# Reading a nanobody interface on an IPExxxVDY family protein

A glutamate on one strand of the target stands out in this site, because the nanobody's CDR2 loop both leans against it and hydrogen bonds to it. The target is an IPExxxVDY family protein from Flavobacteriia. Every structure and outcome here comes from a predictive model, and nothing has been measured.

Target sequence: MTKVLSLGFEFEHDYTLIAINSTLEDYRLAYLLNREFNIRLNCQPEGLSFKDKNCTFTFFDYECSSSFSSWSLLANKLIYTSVSINANDLFKEESKINYLINEKKEIDYFLKINGETEFDEFQLIKKIKSIKGVITSFNVIPQTLKSKDYLIF

Starting nanobody: EVQLVESGGGLVQPGGSLRLSCAASGFTFSDYYMSWVRQAPGKGLEWIGTIRRAGLAIYNPSLKSLVTISRDNSKNTLYLQMNSLRAEDTATYYCAAQKGVYPVPYIDAMDYWGQGTTVTVSS

This is the structural model for those sequences.
Amino acid sequence: MTKVLSLGFEFEHDYTLIAINSTLEDYRLAYLLNREFNIRLNCQPEGLSFKDKNCTFTFFDYECSSSFSSWSLLANKLIYTSVSINANDLFKEESKINYLINEKKEIDYFLKINGETEFDEFQLIKKIKSIKGVITSFNVIPQTLKSKDYLIF
Amino acid sequence: EVQLVESGGGLVQPGGSLRLSCAASGFTFSDYYMSWVRQAPGKGLEWIGTIRRAGLAIYNPSLKSLVTISRDNSKNTLYLQMNSLRAEDTATYYCAAQKGVYPVPYIDAMDYWGQGTTVTVSS
């Protein structure tokens, strides 16, 4: 059985998914998004963990129980240091990157919105692009992603 | 000691409704994501849905119109409402708890499992 599902049907992925390219650190981007959209993204200390990737990605989450909606800020990249010994018995440190959505390595962050909001997609992208430190932002159709099953949460 | 105890199973006629409960103890229920999973006789596990801490639920698309998951954090209880039951809904129904957020759970992704309650849909 795959890690997400062969439950007889493909998951519909009917949430909104927005790419955000930014040099901002995750906590700073979350703060600016909170201010821009009047939401309360909070760091989830457990993060977003995957057994098959053996890593934990940054995860900020906001649930609005009155509207049955949620906003999630996800880092697409996890940078870590690996240490190896070369043929001459010297230690070598290298920075490595794990990706949440491996086919979209150019994307820094995803903003996932499940449920109803007062903002349409155009308003979302326009407001996100206005944040200082955001380079670009655009809609992603989740059904086009090979790795979309990592987004069922 | 952690316990998840399902109840409310039994025999029901086709077209009927049934509400299952899962009573939790031994951990901080409100900190956990809760799931319902079922296993029909001779078949593998089928994920029904997962409910977040504040009550947002996501569902298996094939079951979405037939089931509703809810929770009452003040009572440490998870619920599964099932409607328009069919013979193929005959299964053992399990609740499960996970503290971290990750994709639809596998057995080794869940921190805790209940022992299950059996639902039989038969004329």

Residues are numbered sequentially along each chain, without an antibody scheme, which makes that glutamate Glu63. Each step makes replacements in the binder and is compared with the baseline, the best design so far.

## CDR3 and the ends of the target chain

Step 1 is D108Y, at a CDR3 aspartate that forms a salt bridge with the target's Lys51. Predicted binding stays about the same, and the baseline stands. The tyrosine only grazes Lys51, while the binder's Pro103 gains contact with target Leu48. The salt bridge may contribute little, or the new packing may offset its loss.

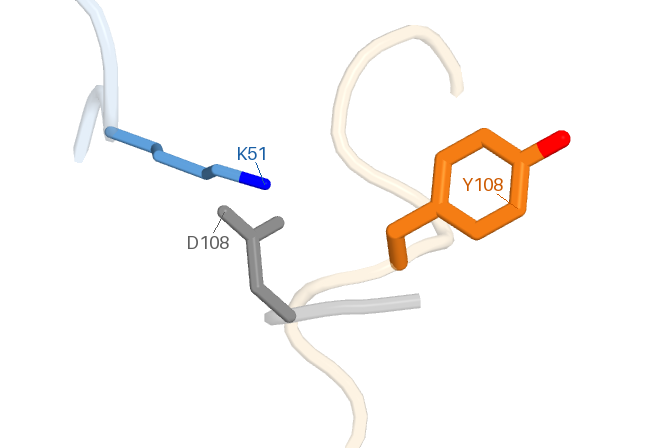
D108Y beside target Lys51, with the old binder laid onto the new pose, the old side chain gray, the new one orange and the target blue. The close-ups each come from a single predicted structure, whose polar contacts are dashed; the text goes by what most predictions agree on, which may be fewer bonds.

In step 2, P105Y replaces a CDR3 proline that has no consistent contact with the target. The design is predicted to bind more tightly and becomes the baseline. Tyr105 rests against the target's Leu5 and Asp149 and hydrogen bonds to the Asp149 backbone. Elsewhere, binder Ala54 meets target Ser65, and binder Pro103 leaves target Tyr150. The gain probably comes from a ring long enough to bridge both ends of the target chain, tipped with a group that can hydrogen bond.

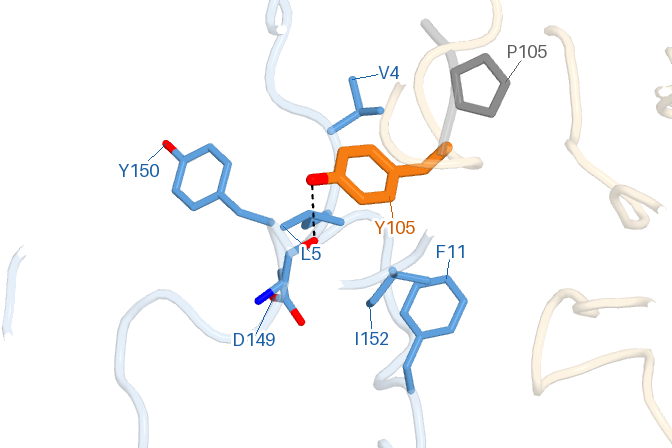
P105Y with target Leu5, Phe11, Asp149 and Ile152.

Step 3 makes V104L next door, where valine touches the target's Ile152 and pairs with it backbone to backbone. The modelled interaction is essentially unchanged, so valine stays. Leucine keeps these contacts and reaches target Phe153, but binder Arg52 loses its hydrogen bond to the Phe153 backbone. The main-chain pairing, which either residue can supply, may be what matters here.

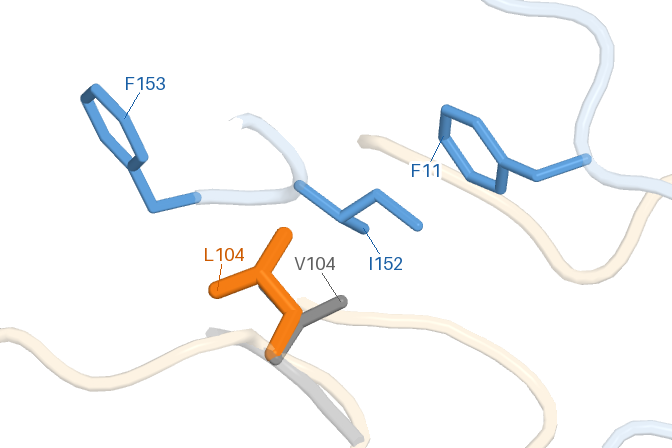
V104L with target Phe11, Ile152 and Phe153.

## CDR2 and CDR3 along the target's strands

Step 4 combines R52E and D108G. Arg52, in CDR2, forms salt bridges with the target's Asp61 and Glu63, bonds to its Phe153 backbone and lies near its like-charged Lys112. In this baseline, binder Asp108 only brushes target Lys51. The pair is predicted to destabilize the complex and is dropped. Glu52 hydrogen bonds to target Ser70 but puts a negative charge beside Glu63, and Gly108 makes almost no contact. Repulsion is a plausible cause, though the glycine could also loosen CDR3.

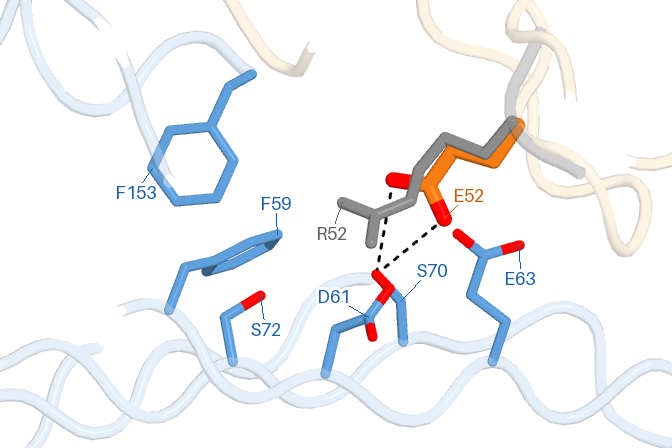
R52E with target Asp61, Glu63, Ser70 and Phe153.

Step 5 pairs L56K with Y105F. Leu56, in CDR2, lies against the target's Phe68 and Asn114, while Tyr105 holds target Leu5 and Asp149. This design is predicted to bind more weakly, and neither replacement is kept. Lys56 still touches Phe68 and hydrogen bonds to Asn114. Phe105, lacking the hydroxyl, loses the Asp149 bond and shifts to target Val4, Leu7 and Ile152. That lost anchor may matter, but its effect cannot be separated from that of the new charge at position 56.

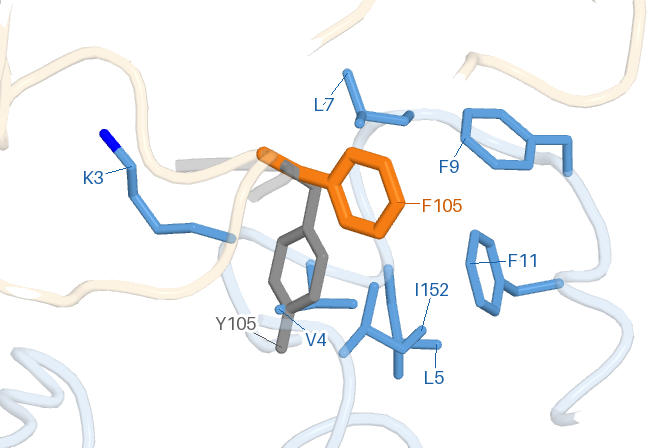
Y105F with target Val4, Leu5, Leu7 and Ile152.

Step 6 brings A54N and G100V. Ala54, in CDR2, touches the target's Glu63 and Ser65 and bonds to Glu63 through its own backbone; Gly100, in CDR3, scarcely reaches target Glu46. The modelled interaction gets weaker, leaving the baseline in place. Asn54 nevertheless adds hydrogen bonds to the backbone of target Cys64 and Ser69, and Val100 settles against Glu46. The contacts do not explain the loss, although a branched residue in place of glycine could strain the loop.

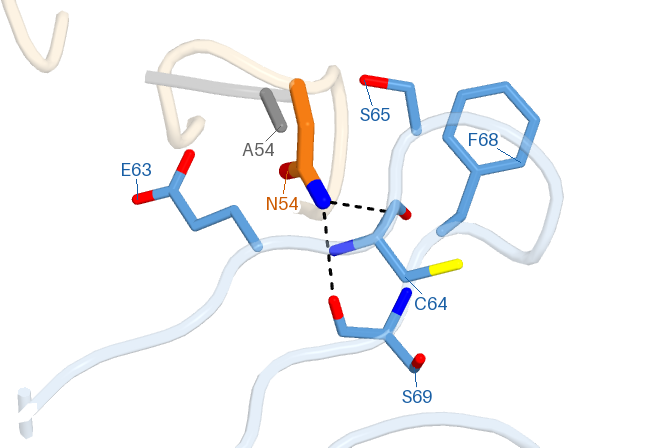
A54N with target Glu63, Cys64, Ser65 and Ser69.

Step 7, V101I, alters a CDR3 valine that sits among the target's Leu48, Phe59 and Phe153 and pairs with the backbone of its Ser49. The design is predicted to bind about as well as before and is not adopted. Isoleucine retains Leu48, Phe59 and the backbone bond but leaves Phe153. A slightly larger aliphatic side chain seems to fit without adding anything useful.

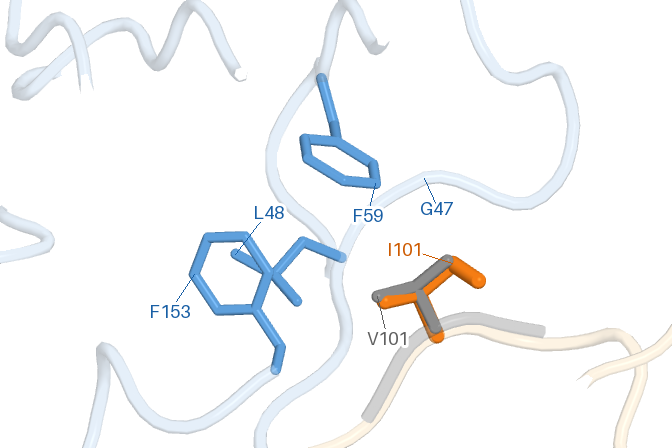
V101I with target Leu48, Phe59 and Phe153.

## The CDR3 tip between target Leu5 and Asp149

Step 8 makes V104I and Y105S together. The valine pairs with the target's Ile152, and the tyrosine spans its Leu5 and Asp149. The result is predicted to bind worse and is set aside. Ile104 keeps the backbone pairing and adds target Leu7, whereas Ser105 hardly reaches the surface. Framework Leu45 of the binder picks up target Lys3, Val4 and Leu5. Losing the ring is a likely cost, though this step alone cannot assign it.

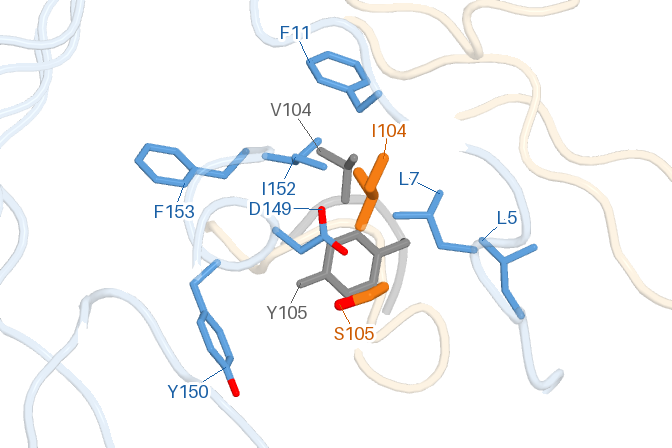
V104I and Y105S with target Leu5, Leu7, Asp149 and Ile152.

Step 9 applies Y105S alone, replacing the tyrosine that touches target Leu5 and bonds to the Asp149 backbone. Predicted binding weakens, so tyrosine remains. Serine contacts only target Val4. This replacement is therefore enough to cause a loss without V104I, probably because a hydroxyl on such a short side chain cannot cover the same distance.

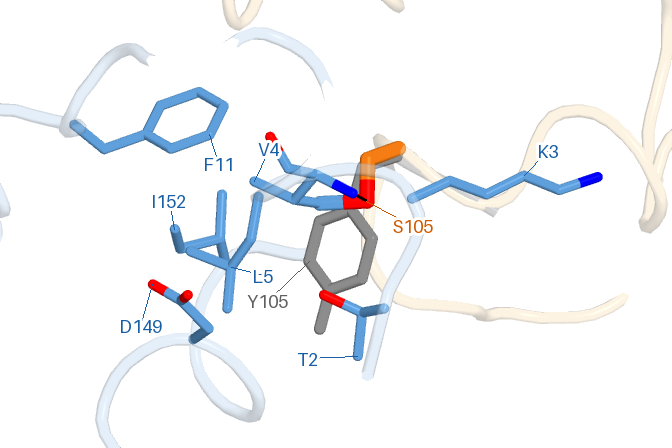
Y105S with target Val4, Leu5 and Asp149.

Step 10 tries Y105E at the same contact with target Leu5 and Asp149. It is predicted to destabilize the complex and is discarded. Glutamate lies against target Leu7 instead, and the neighbouring binder Val104 loses its backbone bond to target Ile152. A carboxylate seems poorly suited to a largely hydrophobic patch bordered by an aspartate, and the disturbance appears to spread along the loop.

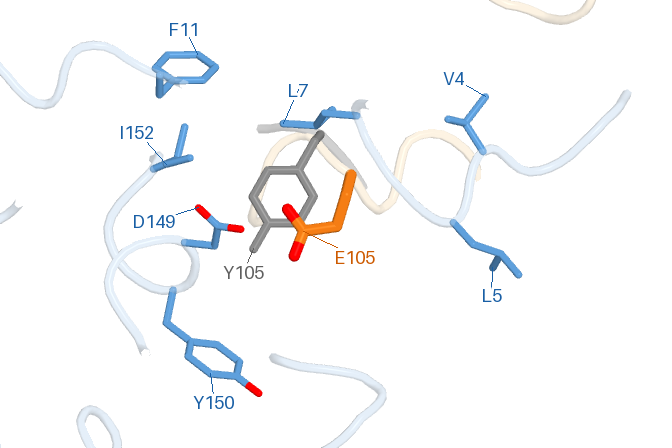
Y105E with target Leu5, Leu7, Asp149 and Ile152.

## The acidic patch at target Asp61 and Glu63

Step 11 is A54K, at the alanine resting on the target's Glu63 and Ser65. The modelled interaction holds about level, and alanine is retained. Lys54 keeps the backbone bond to Glu63, and binder Gly55 and Leu56 add their own. However, the lysine approaches the positive target Arg40, and binder Arg53 loses a salt bridge to Glu63. These gains and losses may cancel.

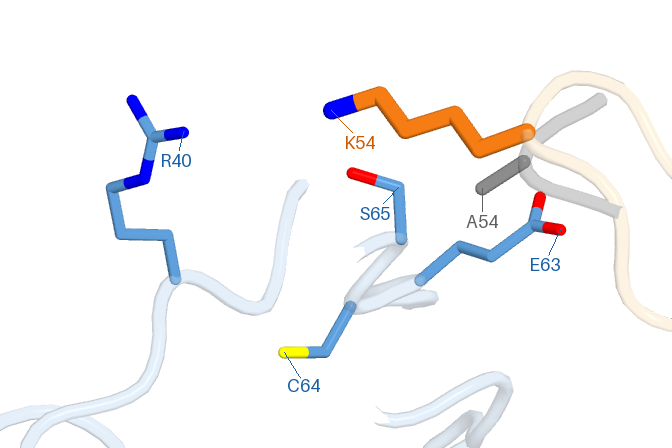
A54K with target Arg40, Glu63, Cys64 and Ser65.

In step 12, Y33N changes a CDR1 tyrosine that only skims the target's Asp61 and Glu63. The design is predicted to bind more weakly and is not carried forward. Asn33 has just a faint contact with Glu63. Nearby, binder Arg52 loses its bond to the target's Phe153 backbone, and binder Arg53 its bond to target Gln44. The ring may help position CDR2, a role that its direct contacts would not reveal.

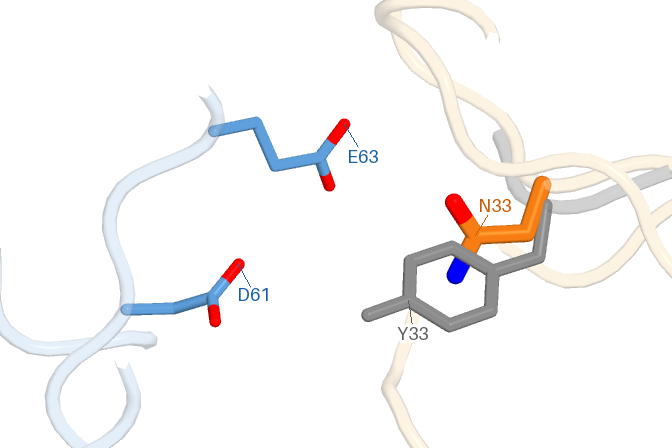
Y33N with target Asp61 and Glu63.

Step 13 makes R52W, replacing the arginine that pairs with target Asp61 and Glu63 and bonds to the Phe153 backbone. The modelled interaction gets weaker, so the baseline is unchanged. Tryptophan lies against target Glu63, Ser70 and Phe153 without forming a hydrogen bond, although binder Tyr33 gains one to Asp61. A bulky ring probably covers these polar groups without satisfying them.

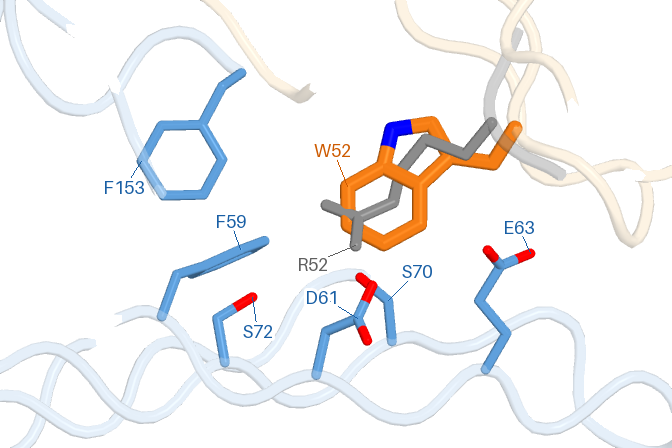
R52W with target Asp61, Glu63, Ser70 and Phe153.

## The strand surface and its polar neighbours

Step 14 combines L56F and V101F. Leu56 touches the target's Phe68 and Asn114, and Val101 its Leu48, Phe59 and Phe153. Together they are predicted to stabilize the complex, and both enter the baseline. Phe56 keeps the leucine's partners and extends to target Gly115. Phe101 retains Leu48, Phe59 and the backbone bond to target Ser49, trading Phe153 for Gln44. Binder Lys64 also gains a salt bridge with target Asp14, and Tyr105 reaches target Ile152. The larger rings plausibly cover these hydrophobic patches more fully, but neither can be credited alone.

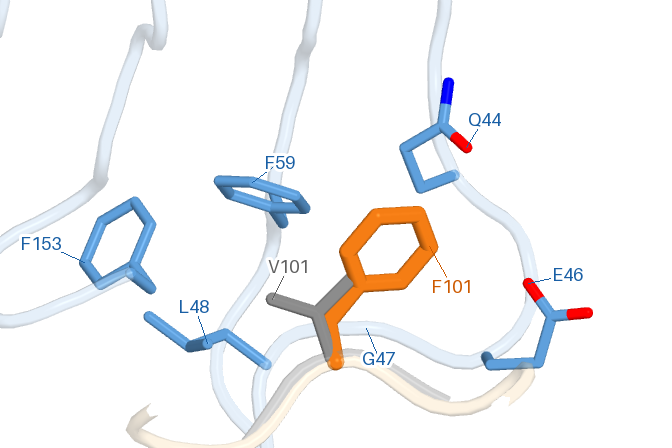
V101F with target Gln44, Leu48, Phe59 and Phe153.

Step 15, Y106R, changes a CDR3 tyrosine that lies along the target's Lys51 and hydrogen bonds to its Asp52. This variant is predicted to bind worse and is dropped. Arginine does not pair with Asp52 and merely grazes target Leu5, while binder Tyr105 loses its bond to the Asp149 backbone. Lys51 may repel the new charge, and the old ring may have steadied its neighbour.

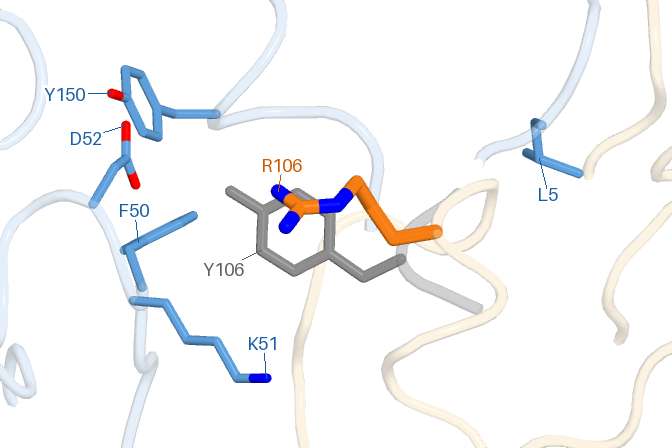
Y106R with target Leu5, Lys51 and Asp52.

Step 16 is R52Q. In the current baseline, the arginine forms salt bridges with target Asp61 and Glu63, touches Ser70 and bonds to the Phe153 backbone. The design is predicted to bind better and becomes the baseline. Gln52 gives up the salt bridges, stays against Glu63 and hydrogen bonds to Ser70. Binder Tyr33 gains a bond to Glu63, and Tyr105 meets target Phe11. With binder Arg53 pairing with the acidic patch, a neutral polar residue may fit position 52 better, avoiding both glutamate's repulsion and tryptophan's bulk. Those alternatives, however, belong to an earlier baseline.

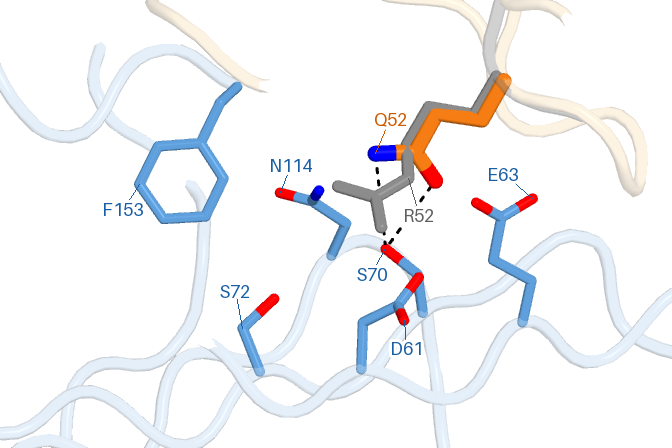
R52Q with target Asp61, Glu63, Ser70 and Phe153.

## The interface as a whole

The best design carries R52Q, L56F, V101F and P105Y. It is predicted to bind far more tightly than the starting nanobody, and its interface is modelled with confidence.

Final nanobody: EVQLVESGGGLVQPGGSLRLSCAASGFTFSDYYMSWVRQAPGKGLEWIGTIQRAGFAIYNPSLKSLVTISRDNSKNTLYLQMNSLRAEDTATYYCAAQKGFYPVYYIDAMDYWGQGTTVTVSS

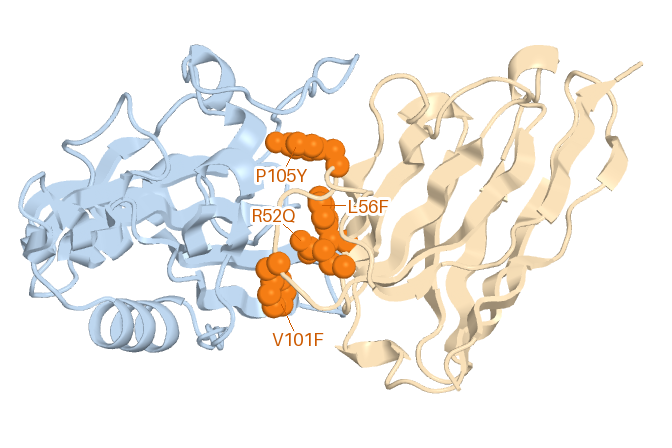
The final complex, with the target pale blue, the binder pale orange and the side chains that differ from the start as orange spheres.

In the binder's CDR3, the predictions favor tyrosine at 105, with the reach to span target Leu5 and Asp149 and a hydroxyl to anchor it. They also favor keeping Tyr106 beside target Lys51 and Asp52. Positions 101 and 104 suit hydrophobic residues that preserve backbone pairing with target Ser49 and Ile152, and phenylalanines at 56 and 101 are favored as a pair.

Around target Glu63, the preferred binder has glutamine at 52 and retains Tyr33, Ala54 and the positively charged Arg53. Its framework, left unchanged throughout, sets Trp47 and Pro61 against target Phe11, and Lys64 against target Glu12 and Asp14.

The predictions disfavor a short or acidic residue at binder position 105, arginine at 106, tryptophan at 52 and asparagine at 33. Glutamate at 52, lysine at 56, phenylalanine at 105, asparagine at 54, valine at 100 and glycine at 108 also warrant caution, though each appears only within a paired replacement.